Nanobody substitutions against a Bacillaceae alpha/beta hydrolase

The target is an alpha/beta hydrolase from Bacillaceae, or possibly one domain of it: MKKARVSKLGVPYMHIGTGDPLVLIHGLGEVKEGWEDQFELADQYELIIPDLRGHGECSKTDGISIENFALDILGLLNELKIESAHILGLSMGGAVAQEIYRQAPERCRTLL

The starting nanobody, numbered sequentially along its chain, is: EVQLVESGGGLVQAGGSLRLSCVASGIISSSNPMAWYRQPPGNERDWVATINGRGTDYADSVKGRFTVSRDNAKNTLYLQMNSLEPEDTATYYCWDVRRNIWGQGTLVTVSS

Co-folded model of the target and the binder:
Amino acid sequence: MKKARVSKLGVPYMHIGTGDPLVLIHGLGEVKEGWEDQFELADQYELIIPDLRGHGECSKTDGISIENFALDILGLLNELKIESAHILGLSMGGAVAQEIYRQAPERCRTLL
Amino acid sequence: EVQLVESGGGLVQAGGSLRLSCVASGIISSSNPMAWYRQPPGNERDWVATINGRGTDYADSVKGRFTVSRDNAKNTLYLQMNSLEPEDTATYYCWDVRRNIWGQGTLVTVSS
Repeated sequence: MKKARVSKLGVPYMHIGTGDPLVLIHGLGEVKEGWEDQFELADQYELIIPDLRGHGECSKTDGISIENFALDILGLLNELKIESAHILGLSMGGAVAQEIYRQAPERCRTLL
Repeated sequence: EVQLVESGGGLVQAGGSLRLSCVASGIISSSNPMAWYRQPPGNERDWVATINGRGTDYADSVKGRFTVSRDNAKNTLYLQMNSLEPEDTATYYCWDVRRNIWGQGTLVTVSS
């Protein structure tokens, strides 16, 4: 079941399944719903699927940068009380995953 | 445990300036991402500025008026606020993103 929500710091996300936390980060020009073919991973993972600034349902259009994308995702994990997660990023989302590791390496279980 | 204490808030007339300080009780690496957020009365916290090892970035509503800086010798983060407007009225918080530690906030009231 798809659950669309907005965090207290303004990050829209879907939160699907239970298990090891896995963040799916979309690429440039994409949106969180673009991960629909991967929703079946929710059988094994707690999926956290955000919209980045300037994308999808995210109303925040200032501070567009890899650094702030990572900051927003860390804020989301904090709100969800997830200490660490597997981080998977597509294209630009991969750069965001690397930046999350640079900002907070202990929050990353793996980078994919 | 690191604690963050904001200070420097107060009542100021529109057009005025304030400098906020955020003092950390422990050592903060110069590459550690830090952020300023503000919470206007009756609203959620809004992103104001980020500083990290790669530079600084600002919300569009404060660009050109606010400057974030860091004094590593004093474990202190600053927010210089110039040309203040009534819309800047809020409680201002600093955030250690990596440790997920917020200060208790300092109130800024801008009278017209």

All structures and binding effects described here are computed, and none has been measured.

The first trial makes R54Y in the binder's CDR2, where arginine forms a salt bridge with target E67 and lies against the like-charged R102. Predicted affinity falls sharply, so the starting design remains the reference, the design that each variant is built on and compared with. The variant cannot be placed reliably on the target. Tyrosine gives up the charge, but its bulky, rigid ring could equally be the problem.

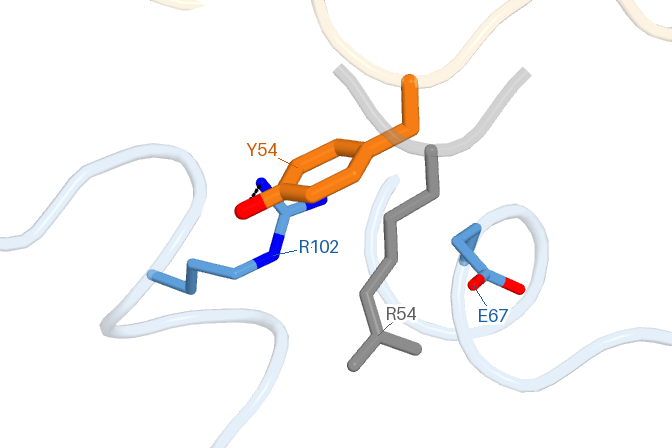
R54Y near target E67 and R102, with the old side chain in gray, the new one in orange and target residues in blue. In every panel, a dashed line is a polar contact in that particular model; some don't hold up in repeat predictions, and the text doesn't count them.

T50Y replaces a CDR2 threonine that hydrogen-bonds to target N68. The variant underperforms badly in silico and is dropped. Its binding position is uncertain, but a tyrosine probably cannot fit where the short threonine presents its hydroxyl.

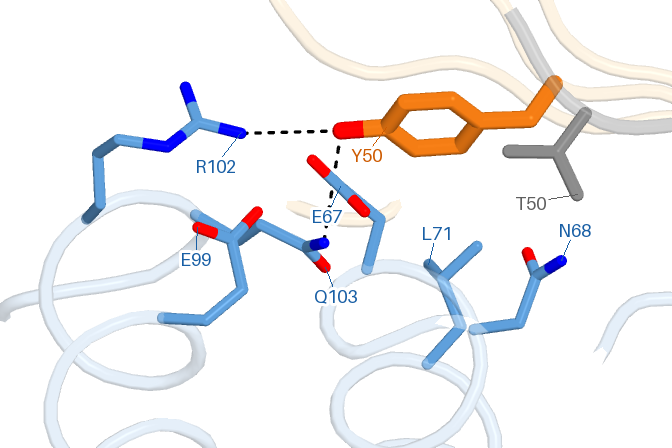
T50Y with target E67, N68, L71, E99, R102 and Q103.

In CDR3, V97M changes a valine that rests against target L71 and L74. The substitution is predicted to be very harmful, and valine stays. No dependable complex emerges. Both side chains are hydrophobic, which suggests that these leucines suit a compact, branched partner better than a long, flexible one.

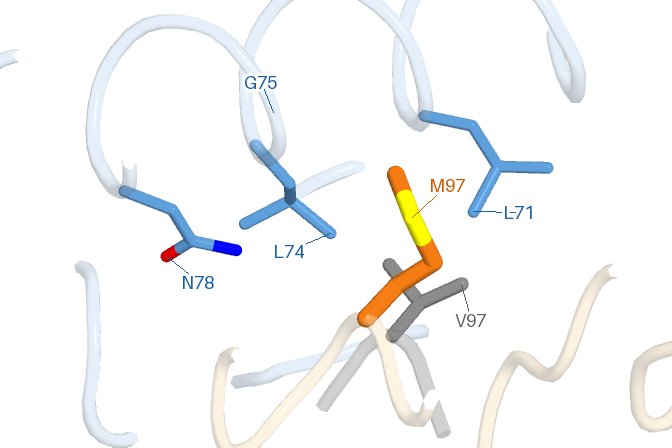
V97M with target L71, L74, G75 and N78.

W95Y, also in CDR3, replaces a tryptophan lying across target L9, L71 and G75. The modelled interface improves greatly, and this variant becomes the reference. Y95 trades those contacts for a hydrogen bond to target N78. Elsewhere, binder R98 gains a backbone hydrogen bond to target R107, while binder N100 loses its hydrogen bond to N78 and binder R54 its salt bridge to E67. The smaller ring, with its polar tip, may let CDR3 settle more favorably against the target.

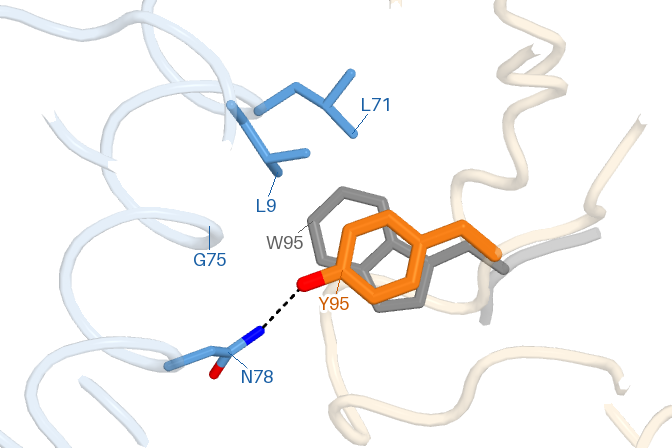
W95Y with target L9, L71, G75 and N78.

A59H enlarges a CDR2 alanine that only grazes target D62. It is expected to reduce affinity severely and is set aside. The variant has no trustworthy placement. Crowding by the histidine ring is plausible, though so faint a contact offers little evidence.

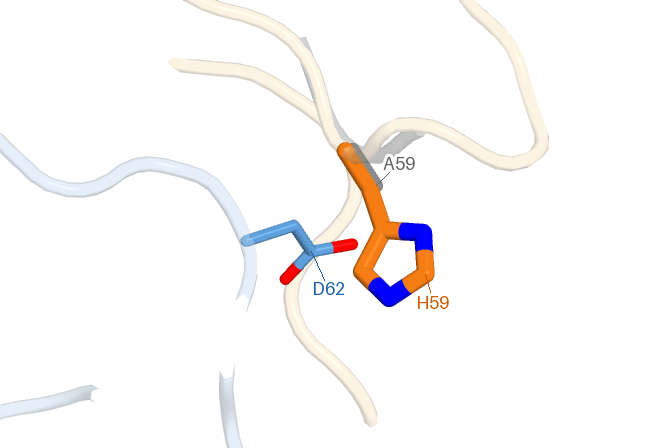
A59H near target D62, with the variant laid onto the reference pose.

A35S adds a hydroxyl to a CDR1 alanine in marginal contact with target L71. The modelled interface deteriorates markedly, so alanine is retained. The binding arrangement becomes uncertain, and the contacts do not explain such a large response to so small a change.

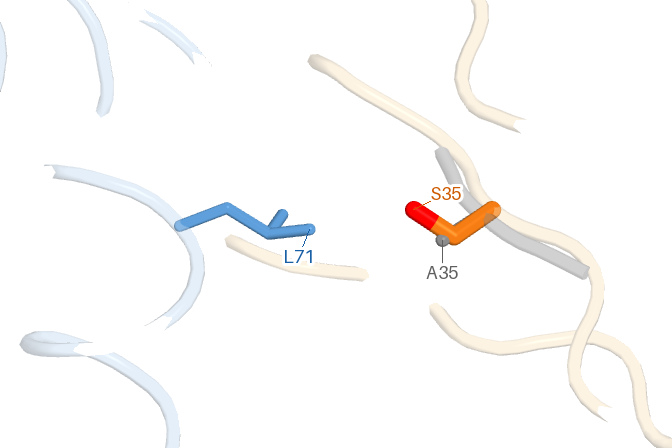
A35S near target L71, with the variant laid onto the reference pose.

The next trial, N100L, replaces a CDR3 asparagine that sits against target N78. Predicted affinity falls steeply and the reference is unchanged. No clear binding mode is found. Leucine is close to asparagine in size, so the loss of the polar amide is a reasonable suspect.

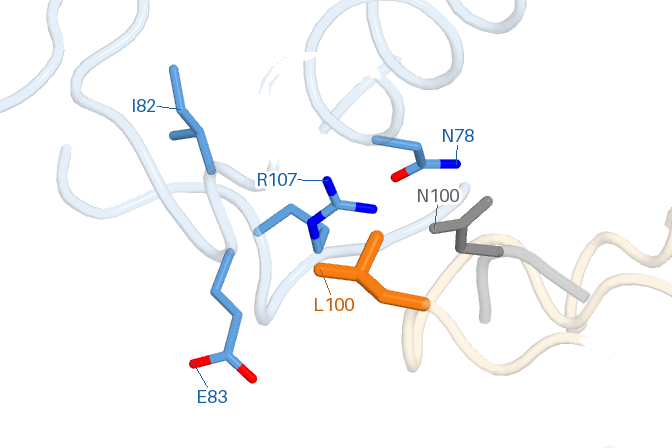
N100L with target N78, I82, E83 and R107.

P33H alters the CDR1 proline that touches target Q103. This variant underperforms the reference by a wide margin in silico and is discarded. Its position on the target is unresolved. Histidine may be too large here, or the loop may depend on proline's constrained backbone.

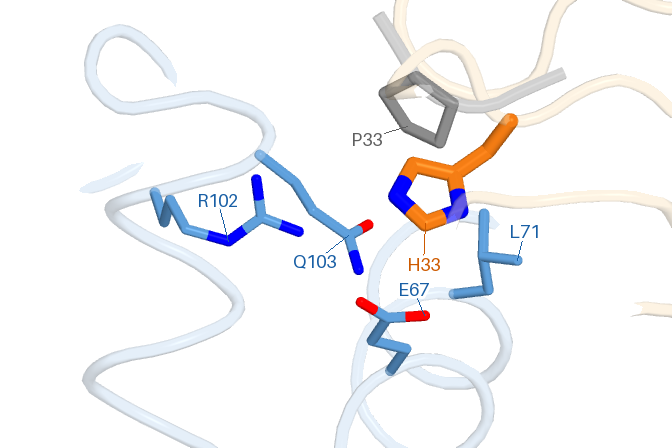
P33H with target E67, L71, R102 and Q103.

R98W replaces a CDR3 arginine that contacts target A104, forms a salt bridge with E106 and makes a backbone hydrogen bond to R107. The change is predicted to be strongly harmful, and arginine is kept. The complex cannot be modelled with confidence. Tryptophan cannot pair with the charge of E106, and its ring may fit poorly where a flexible chain lay.

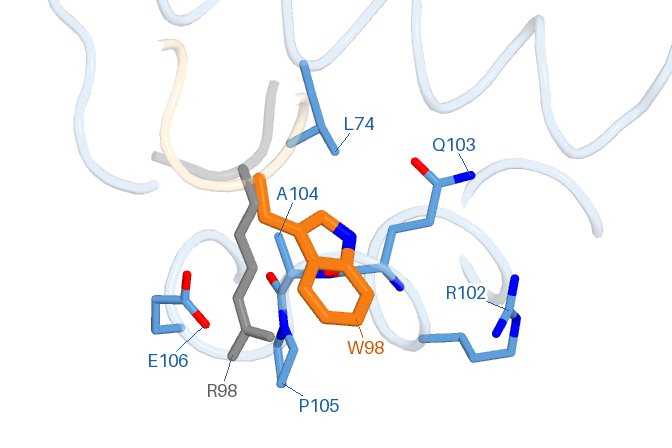
R98W with target L74 and R102 through E106, the variant laid onto the reference pose.

N100I returns to the binder asparagine beside target N78. A large reduction in affinity is expected, and the substitution is not adopted. As with leucine, there is no reliable placement. The agreement between these aliphatic residues suggests that the site favors a polar group, or that the CDR3 turn needs asparagine's backbone flexibility.

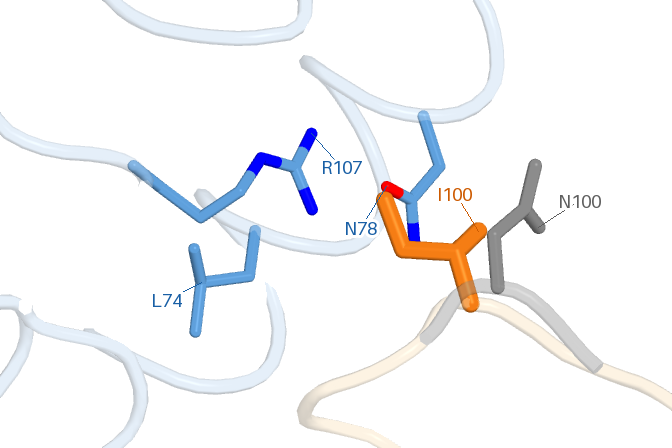
N100I with target L74, N78 and R107, the variant laid onto the reference pose.

D57W replaces a CDR2 aspartate that hydrogen-bonds to target N68. Predicted affinity rises, and the new reference carries both W95Y and D57W. The tryptophan spreads over target S65, E67 and N68, and the salt bridge from binder R54 to E67 returns. Broader surface contact probably outweighs the lost hydrogen bond, and removing a negative charge near E67 may also help.

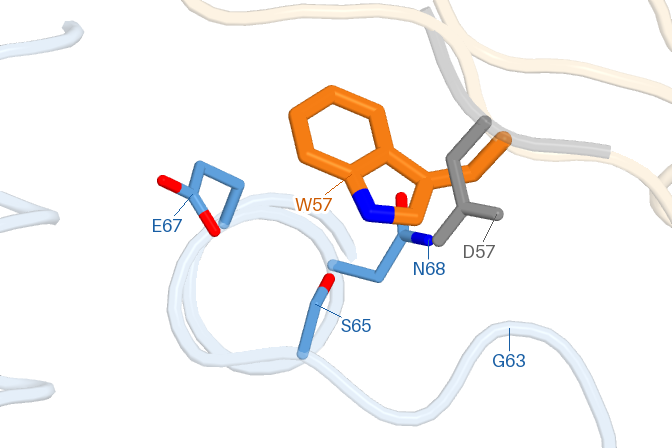
D57W with target G63, S65, E67 and N68.

P33H is tried again on this reference, in which the proline contacts both L71 and Q103 of the target. The modelled interface deteriorates drastically, and proline stays. Again no credible pose results, so the intolerance of histidine appears independent of the change at binder position 57.

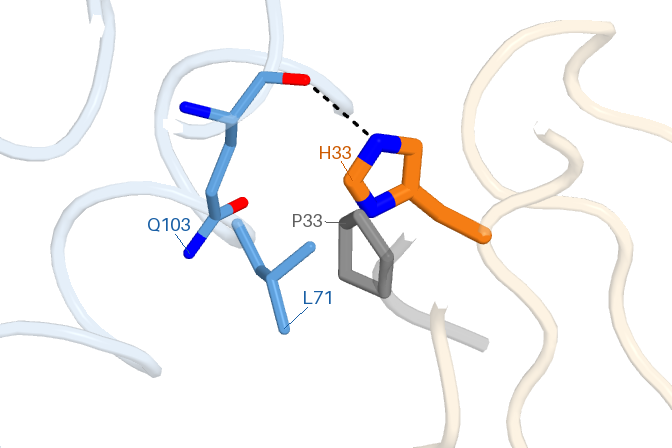
P33H with target L71 and Q103.

N52T changes a CDR2 asparagine that only brushes target E67, E99 and Q103. The substitution is predicted to be helpful and joins the reference. T52 sits against E67, and binder R54 gains close contact with the same glutamate. The short, branched threonine probably lets this part of the loop fit more snugly.

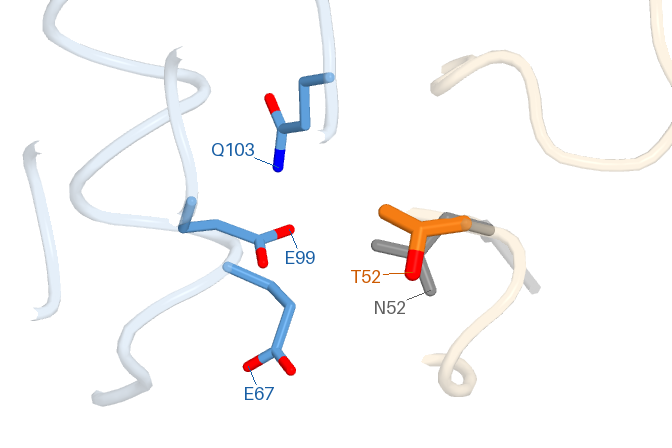
N52T with target E67, E99 and Q103.

R98N shortens and neutralizes the CDR3 arginine that engages target A104, E106 and R107. The variant underperforms heavily in silico and is dropped. N98 instead touches target L28, outside the reference's site, and binder R54 loses contact with target R102. Taken with R98W, this suggests that arginine's reach and charge help hold the binder in place.

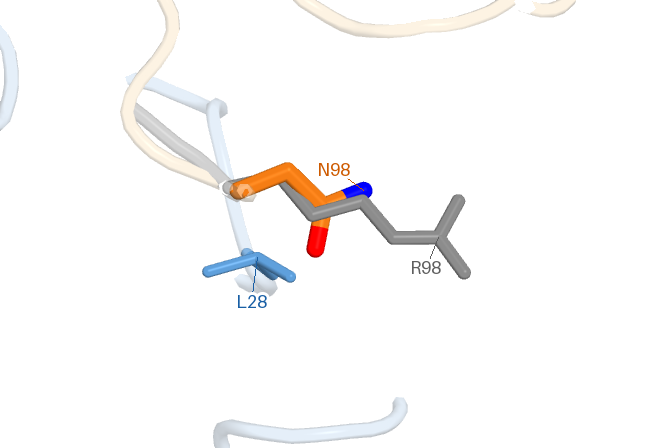
R98N near target L28, with the reference binder laid onto the new pose.

P33A trims the CDR1 proline next to target Q103. It is predicted to be harmless but brings no clear gain, so the reference keeps proline. Alanine still contacts Q103, while binder R98 picks up target P105 and binder R54 loses its snug fit against E67. The proline ring therefore seems dispensable, which points to size as the trouble with histidine.

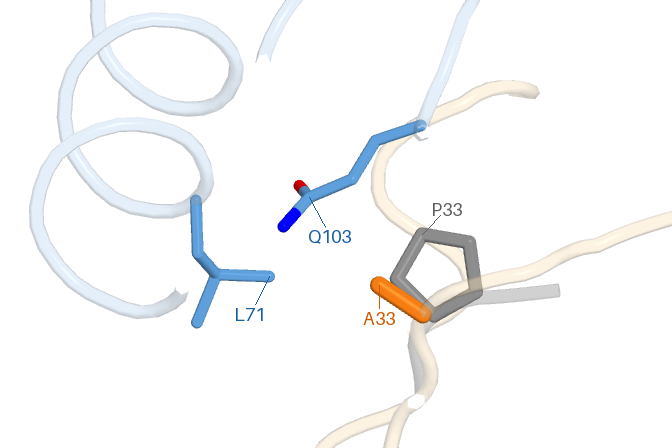
P33A with target L71 and Q103.

P33Q puts a longer, polar side chain in place of that same proline beside target Q103. Predicted affinity falls substantially, and the substitution is rejected. The binder shifts, leaving Q33 in only glancing contact with target L71, and binder R54 no longer lies against E67 or R102. Limited room would account for the results with glutamine, histidine and alanine alike.

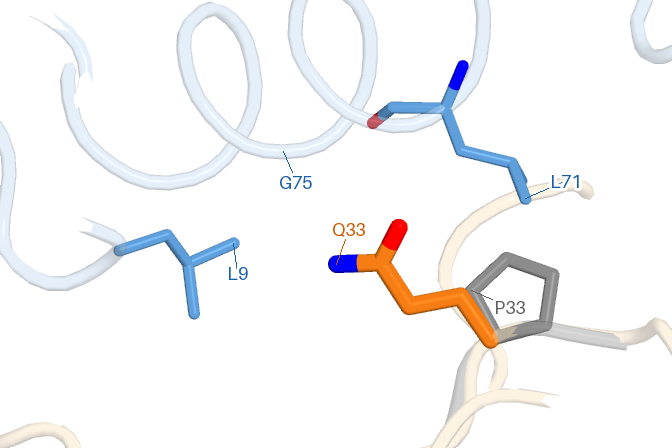
P33Q with target L9, L71 and G75, the reference binder laid onto the new pose.

R54D reverses the charge of the CDR2 arginine that pairs with target E67 and lies against R102. Predicted affinity is essentially unchanged, and the reference stands. D54 loses the salt bridge and sits near the like-charged E67 and E99 of the target. Relief of repulsion from R102 may offset those costs. A positive charge is apparently not required, so ring bulk is the likelier explanation for R54Y, although that was tested on the starting design.

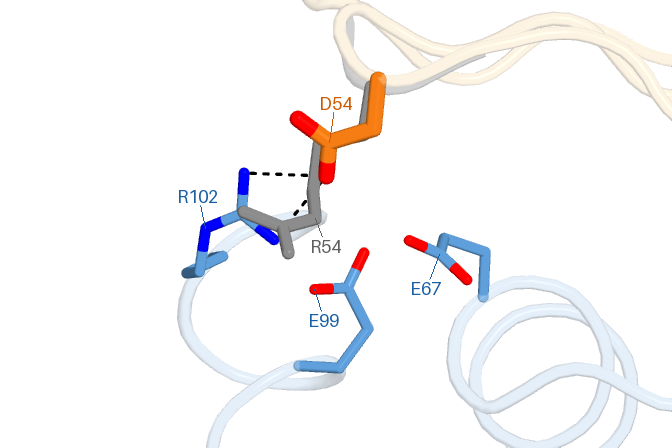
R54D with target E67, E99 and R102.

The best design overall carries N52T, D57W and W95Y. It greatly outperforms the starting nanobody in silico, and its interface is modelled with confidence.

Its sequence is: EVQLVESGGGLVQAGGSLRLSCVASGIISSSNPMAWYRQPPGNERDWVATITGRGTWYADSVKGRFTVSRDNAKNTLYLQMNSLEPEDTATYYCYDVRRNIWGQGTLVTVSS

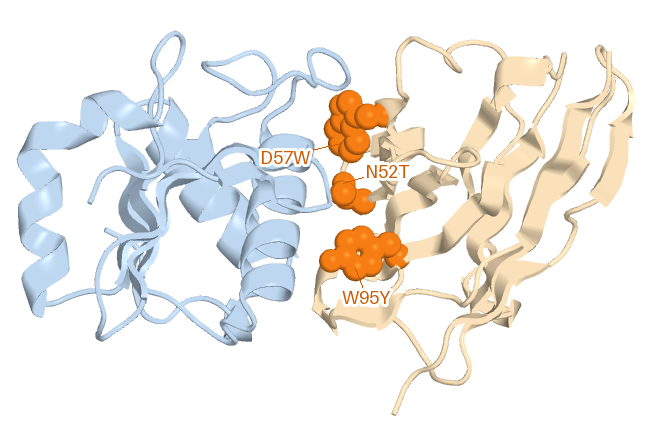
The whole final complex, with the target in pale blue, the binder in pale orange and the side chains that differ from the start as orange spheres.

Against this target, the predictions favor a CDR3 with tyrosine at 95 to hydrogen-bond to target N78, a compact valine at 97 against target L71 and L74, arginine at 98 to pair with target E106, and asparagine at 100 beside N78. In CDR2 they favor threonine at 50 for its hydrogen bond to target N68, threonine at 52 against target E67, and a broad aromatic, tryptophan, at 57 over target S65 and E67. Binder position 54 faces mixed charges and accepts either arginine or aspartate, while position 33 takes a small residue, proline or alanine.

The framework also contributes in the model, although these positions are untested. Binder Y37 and W102 contact target L9, binder W47 covers target R53, D62, G63 and N68, and binder D60 makes a backbone hydrogen bond to target D62.

The predictions argue against larger side chains at binder positions 33, 50, 59 and 97, tyrosine at 54, serine at 35, leucine or isoleucine at 100, and exchanging R98 for tryptophan or asparagine. Of the positions tried, only 57 is predicted to reward added bulk.